Reading the interface between a minibinder and a tyrosine phosphatase

The starting design is a helical minibinder of 84 residues that rests its third and fourth helices against the target, a protein-tyrosine-phosphatase from Verrucomicrobiota. All structures here are computed, and every verdict on binding is a prediction drawn from a modeled interface, with nothing measured.

Target sequence: MSATHKVLFVCTGNTCRSPMAEALFRDAVEDREEFEVASAGVAAYPGSPISGESAAILMERGIESGAFRSQPVTEELLDWATHVFAMTGGHLAALLAEWPEYEDKFYLMCEFVELPGRGIGADVPDPIGMGKRAYEQVAGTFDRAIPTLIALIDQTS

Starting binder sequence: SAFLDALRDEVIARVRDEGDREAIREFMRAFREYLAATGEEASSPEEFIKLAFKFWKELLRSGEGRKYRLVLRLLTVEALEMAQ

On binder helix 3, Phe53 lies among the target's Tyr107, Phe112, Leu152 and Thr156, while Leu60 and Arg61 meet its acidic Glu103–Asp104 patch. On helix 4, Arg66 pairs with target Glu103, Arg69 and Arg73 pair with target Glu111, and Val77 covers target Phe112 and Ile120. Each variant below carries one binder mutation and is compared with the baseline, the best design so far.

Variant 1. Q: Arg32, on binder helix 2, has no lasting contact with the target. With Arg32 to Gln, would the binder hold on more firmly? A: Yes, it is predicted to, and this variant becomes the baseline. Gln32 also stays clear of the target, and binder Arg73 loses its touch on target Gly121. These contacts do not explain the gain.

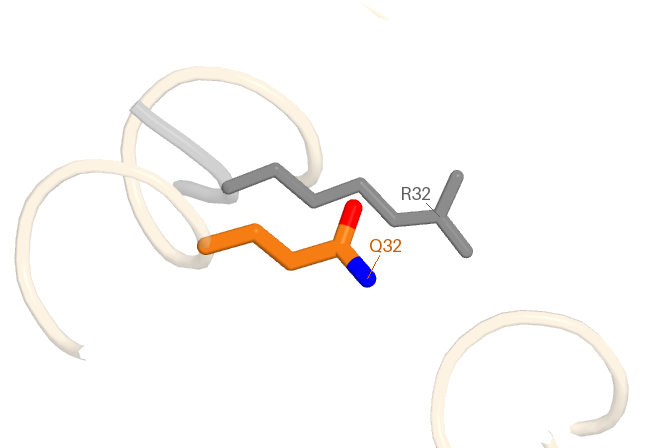
Arg32 to Gln, with the old side chain gray and the new one orange; target residues, blue in these close-ups, are too distant to appear here. Here and below, any dashes link polar atoms that lie close in one sampled model; the text follows the consensus of the predictions, so the two can differ.

Variant 2. Q: Binder Arg73, on helix 4, forms a salt bridge and a backbone hydrogen bond with target Glu111, and lies against Phe112 and Ile120. Is the binder worse after Arg73 to Val? A: Yes, predicted binding is worse, so the baseline stands. Valine still touches Glu111 and Phe112, but the polar bonds and the Ile120 contact disappear. The site probably needs arginine's reach and positive charge.

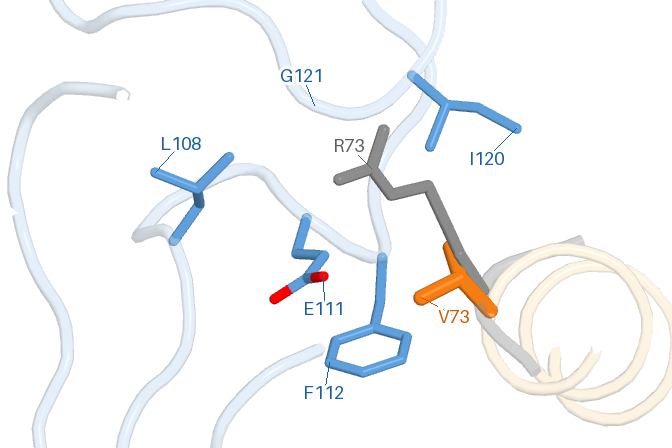
Arg73 to Val, with target Glu111, Phe112 and Ile120.

Variant 3. Q: Binder Lys50, on helix 3, only grazes target Gln155. Does Lys50 to Val compromise binding? A: Yes, severely, according to the prediction. Valine actually makes fuller contact with Gln155, so the contacts do not account for the loss. One possibility is that valine, which branches close to the backbone, suits the helix less well than lysine.

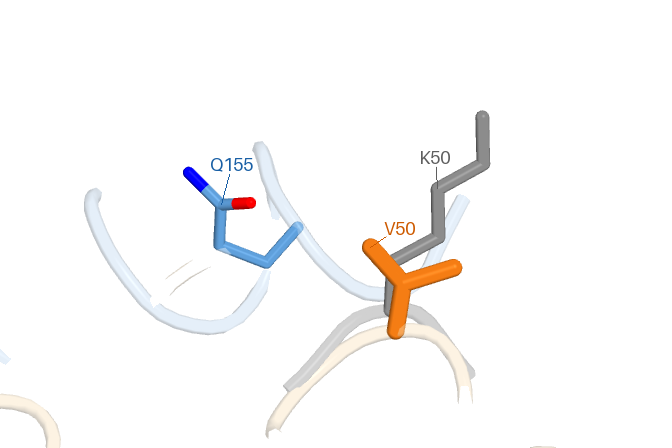
Lys50 to Val, beside target Gln155.

Variant 4. Q: Binder Leu60, on helix 3, leans on target Glu103 and Asp104. Would Leu60 to Ile give a firmer hold? A: No, the modeled hold is weaker, and leucine stays. Isoleucine touches the same residues, leaving no clear explanation in the contacts. The two side chains differ in shape rather than size, which may matter in this particular fit.

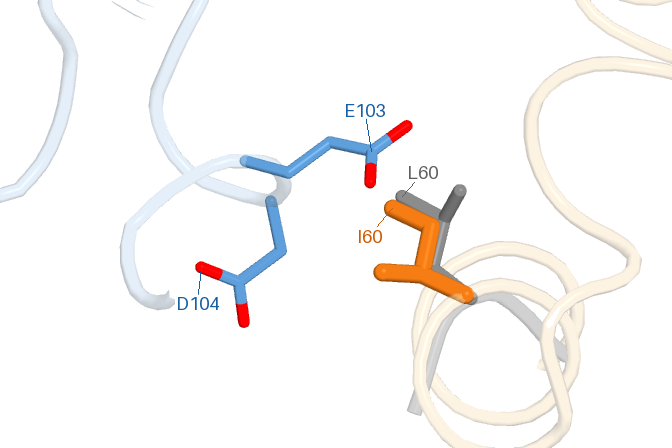
Leu60 to Ile, with target Glu103 and Asp104.

Variant 5. Q: Binder Arg69, on helix 4, hydrogen-bonds to the backbone of target Phe106 and forms a salt bridge with Glu111. Is the binder worse after Arg69 to Val? A: Yes, it is predicted to be far worse. The variant cannot be placed on the target with confidence. Valine's side chain can make neither bond, which suggests that arginine helps fix the binder's position by linking a target strand to the nearby loop.

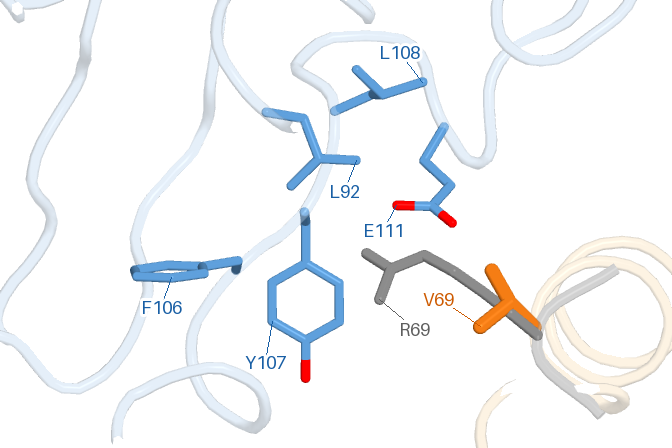
Arg69 to Val, laid onto the earlier pose, with target Phe106, Tyr107, Leu108 and Glu111.

Variant 6. Q: Binder Phe53 nestles among target Tyr107, Phe112, Leu152 and Thr156. Does Phe53 to Tyr compromise binding? A: No, predicted binding roughly matches the baseline, which keeps phenylalanine. Tyrosine has the same neighbors, while target Phe112 gains contact with binder Leu80 and loses it with Arg73. The ring appears to do the same job with or without a hydroxyl.

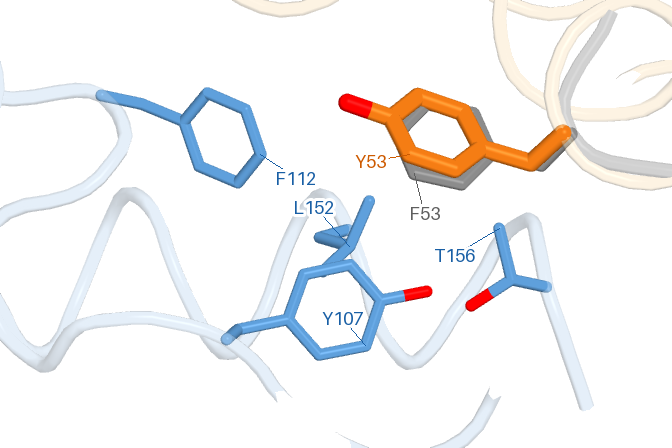
Phe53 to Tyr, among target Tyr107, Phe112, Leu152 and Thr156.

Variant 7. Q: Binder Val71 sits on helix 4 without consistently touching the target. Would the binder grip more firmly with Val71 to Ala? A: Yes, the predicted grip is firmer, and Ala71 joins Gln32 in the baseline. Alanine does not engage the target either. It favors helices more than valine does, so it may steady helix 4, though the contacts offer no evidence for this.

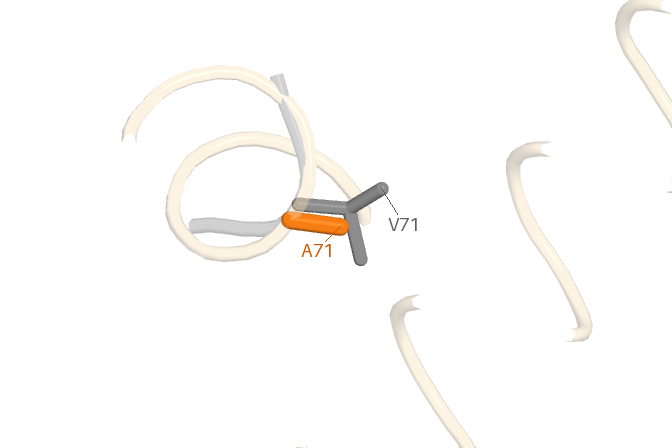
Val71 to Ala, with no target residue near enough to be drawn.

Variant 8. Q: Binder Arg73 still pairs with target Glu111 and rests against Phe112 and Ile120. Is the binder worse after Arg73 to Ile? A: Yes, far worse in the prediction, and the mutation is dropped. No reliable binding arrangement emerges. Isoleucine offers more nonpolar surface than valine did, but it likewise has no charge for Glu111, a likely reason that neither replaces arginine.

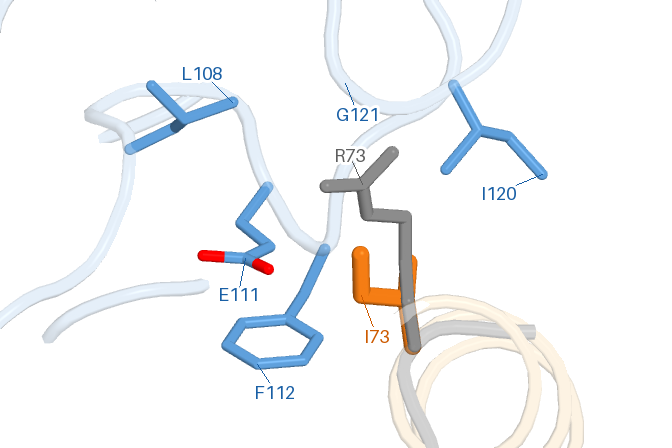
Arg73 to Ile, laid onto the earlier pose, with target Glu111, Phe112 and Ile120.

Variant 9. Q: Binder Leu80, near the end of helix 4, touches target Ala151. Does Leu80 to Phe compromise binding? A: No, it is a predicted improvement and enters the baseline. The ring reaches target Phe112 and Thr148 as well as Ala151, probably filling a largely nonpolar space between loop and helix. The binder also shifts. Its Phe53 trades target Tyr107 and Thr156 for Ala151 and Gln155, and its Lys50 takes over from Ile49 against Gln155.

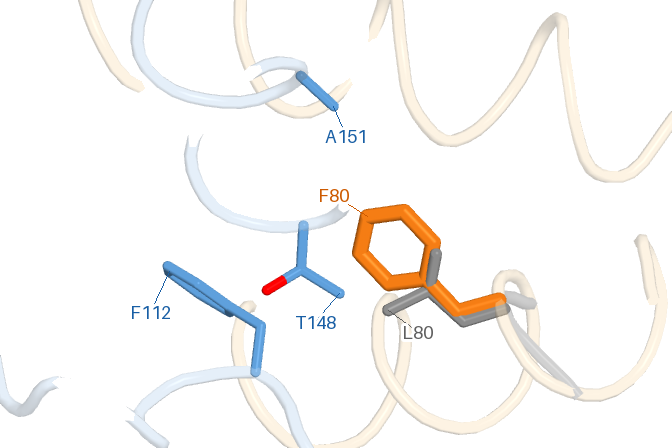
Leu80 to Phe, with the old binder laid onto the new pose, beside target Phe112, Thr148 and Ala151.

Variant 10. Q: In the shifted pose, binder Leu60 rests on target Asp104. Would Leu60 to Tyr make the hold firmer? A: No, the computed hold is much weaker. Tyrosine still meets Asp104, but binder Trp56 loses its hydrogen bond to target Tyr107, and binder Phe80 loses contact with target Phe112. The bulky ring may disturb the fit well beyond its own site.

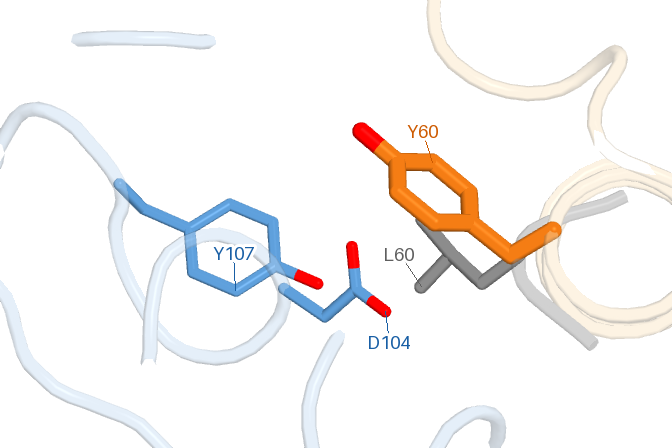
Leu60 to Tyr, with target Asp104 and Tyr107.

Variant 11. Q: Binder Arg66, early in helix 4, forms a salt bridge with target Glu103. Is the binder worse after Arg66 to Asn? A: Yes, predicted binding is much worse. Asparagine finds no lasting partner and the binder moves, losing the hydrogen bonds from its Trp56 to target Tyr107 and from its Lys57 to the backbone of target Ser157. A short, neutral side chain apparently cannot secure this edge of the interface.

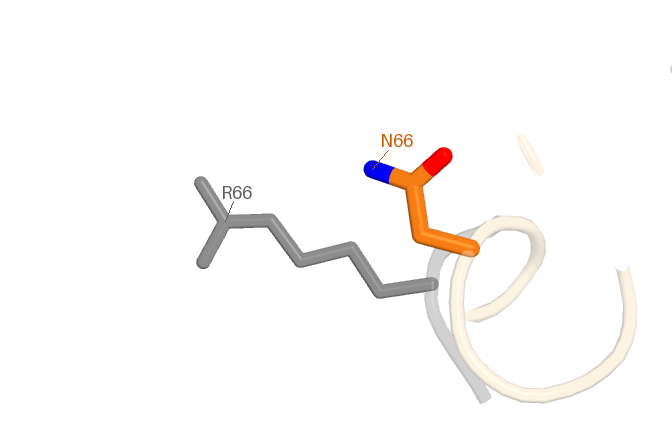
Arg66 to Asn, with the old binder laid onto the new pose and no target residue close enough to show.

Variant 12. Q: Binder Phe53 now lies against target Phe112, Ala151, Leu152 and Gln155. Does Phe53 to Leu compromise binding? A: Yes, the predicted loss is large. Leucine keeps those neighbors except Ala151. Elsewhere, binder Thr76 picks up target Phe112, and binder Leu60 lets go of target Asp104. Since tyrosine was tolerated earlier, a broad, flat ring may matter more here than nonpolar character alone.

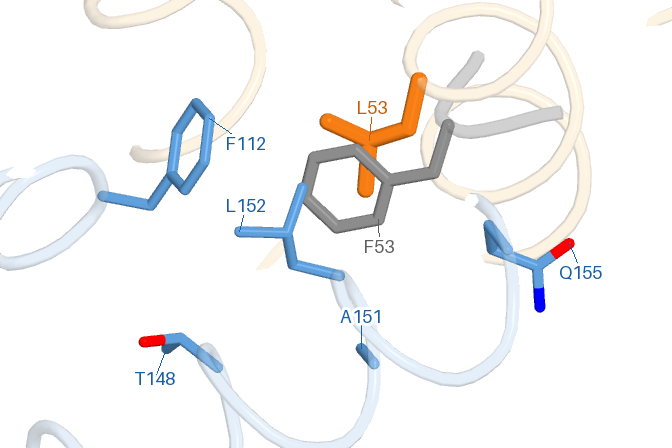
Phe53 to Leu, with target Phe112, Ala151, Leu152 and Gln155.

Variant 13. Q: Binder Val77, on helix 4, fits against the target loop residues Phe112, Val113 and Ile120. Would the binder hold more firmly with Val77 to Met? A: No, it is expected to hold far less firmly. The model no longer settles on a trustworthy placement. Methionine is also nonpolar, so its extra length is the likely trouble where the helix runs close to the loop.

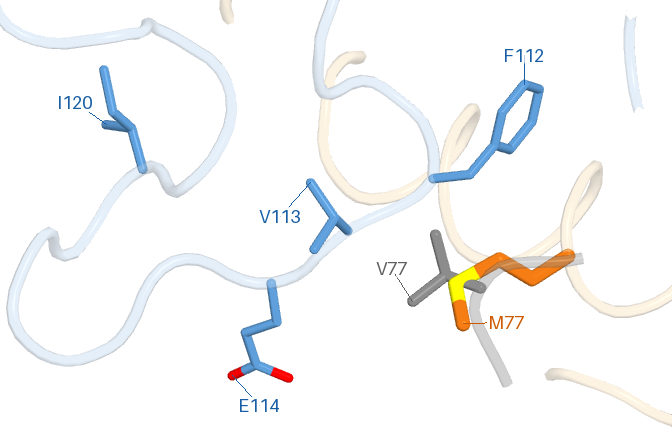
Val77 to Met, with target Phe112, Val113, Glu114 and Ile120.

Variant 14. Q: In the baseline carrying Phe80, binder Arg73 keeps its salt bridge to target Glu111 and touches Ile120. Is this binder worse after Arg73 to Ile? A: Yes, the prediction is again far worse, and the placement is again uncertain. The added packing at position 80 does not seem to make up for losing a long, charged side chain here.

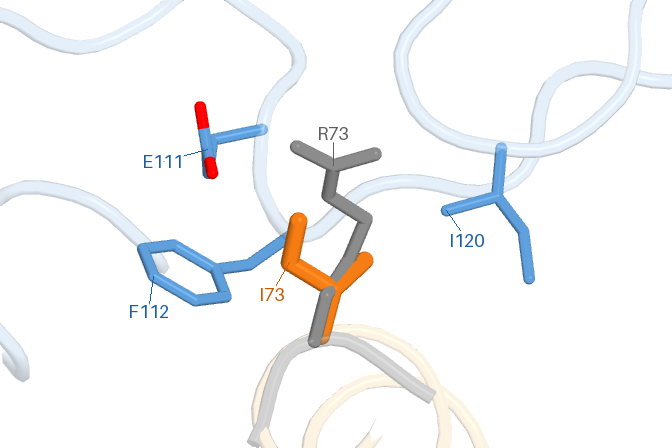
Arg73 to Ile, laid onto the preceding baseline's pose, with target Glu111, Phe112 and Ile120.

Variant 15. Q: Binder Val77 remains against target Phe112, Val113 and Ile120. Does Val77 to Ala compromise binding? A: Yes, predicted binding declines, though less than with methionine. Alanine keeps Phe112 and Ile120 but misses Val113, and binder Glu78 comes near target Glu114, whose negative charge should repel it. Taken together, the two mutations suggest a space about the size of valine.

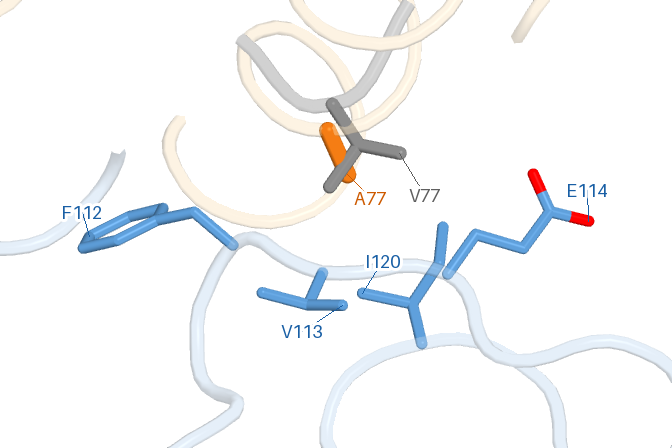
Val77 to Ala, with target Phe112, Val113, Glu114 and Ile120.

Variant 16. Q: Binder Phe80 spans target Phe112, Thr148 and Ala151. Would Phe80 to Ala give a firmer hold? A: No, the predicted hold is far weaker, so phenylalanine stays. Alanine makes no persistent contact with the target. The order of alanine, leucine and phenylalanine, from least to most favored, suggests that this site rewards a side chain large enough to fill it.

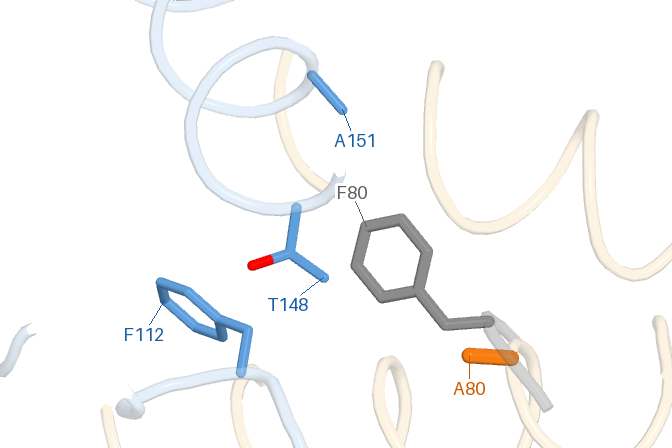
Phe80 to Ala, with target Phe112, Thr148 and Ala151.

Variant 17. Q: Binder Phe53 still contacts target Phe112, Ala151, Leu152 and Gln155. Is the binder worse after Phe53 to Gln? A: Yes, it is predicted to bind worse, though the drop is smaller than with leucine. The binder shifts, and Gln53 lies against target Tyr107, Leu152 and Thr156. It hydrogen-bonds to Tyr107, while binder Trp56 loses its own bond there. Binder Ile49 also replaces Lys50 against target Gln155. This alternative fit may partly offset the missing ring.

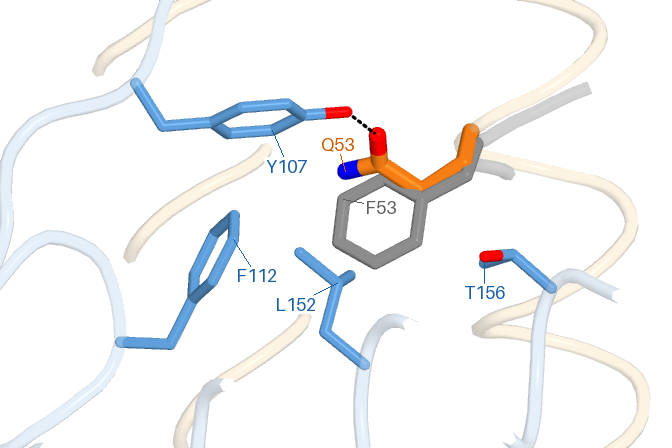
Phe53 to Gln, with the old binder laid onto the new pose, among target Tyr107, Phe112, Leu152 and Thr156.

Variant 18. Q: Binder Leu60 touches target Asp104 in the present baseline. Does Leu60 to Ile compromise binding here? A: No, predicted binding is about the same, and the baseline keeps leucine. Isoleucine preserves the Asp104 contact. The same mutation was unfavorable before the pose shifted, when Leu60 also touched target Glu103, so its effect seems to depend on the surrounding fit.

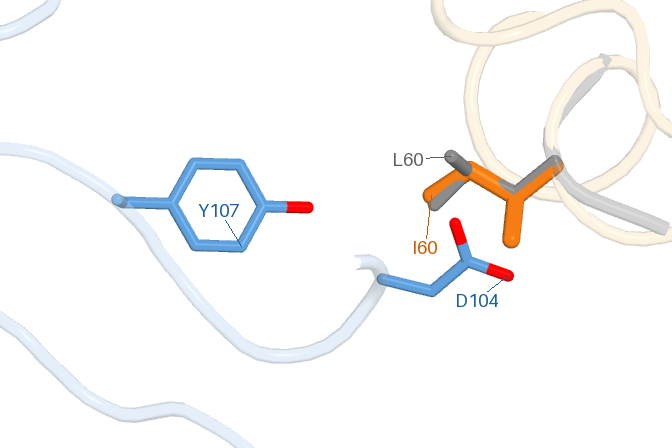
Leu60 to Ile, with target Asp104 and Tyr107.

The best design overall is variant 9, which carries Arg32 to Gln, Val71 to Ala and Leu80 to Phe. It is predicted to bind far better than the starting design, and its interface is modeled with confidence.

Final binder sequence: SAFLDALRDEVIARVRDEGDREAIREFMRAFQEYLAATGEEASSPEEFIKLAFKFWKELLRSGEGRKYRLALRLLTVEAFEMAQ

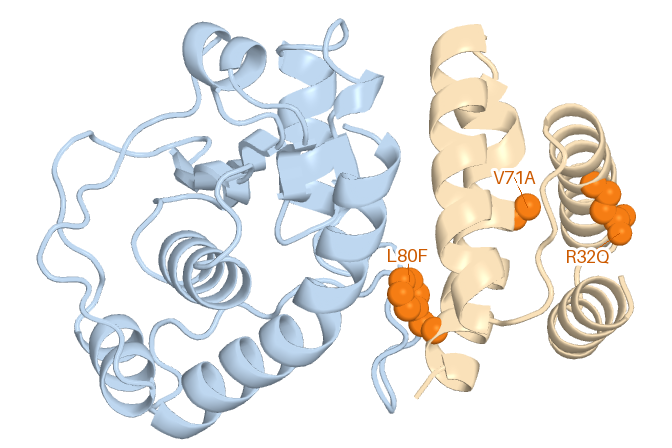
The final complex, with the target pale blue, the binder pale orange and the side chains that differ from the start as orange spheres.

For this target, the predictions favor a nonpolar center flanked by charged pairs. Aromatic rings at binder positions 53 and 80 cover target Phe112 and the helix bearing Ala151, and a compact valine at 77 fits against target Phe112, Val113 and Ile120. Alongside, binder arginines at 66, 69 and 73 meet target Glu103 and Glu111, with Arg69 also bonding to the Phe106 backbone. On helix 3, the favored design keeps Lys50 by target Gln155, a leucine-sized residue at 60 by Asp104, and hydrogen bonds from Trp56 to Tyr107 and from Lys57 to the Ser157 backbone.

The predictions argue against replacing those arginines with shorter neutral residues, giving up either ring, changing the size of residue 77, or placing tyrosine at 60 or valine at 50. They also favor Gln32 and Ala71, which lie outside the interface and whose benefit the contacts leave unexplained.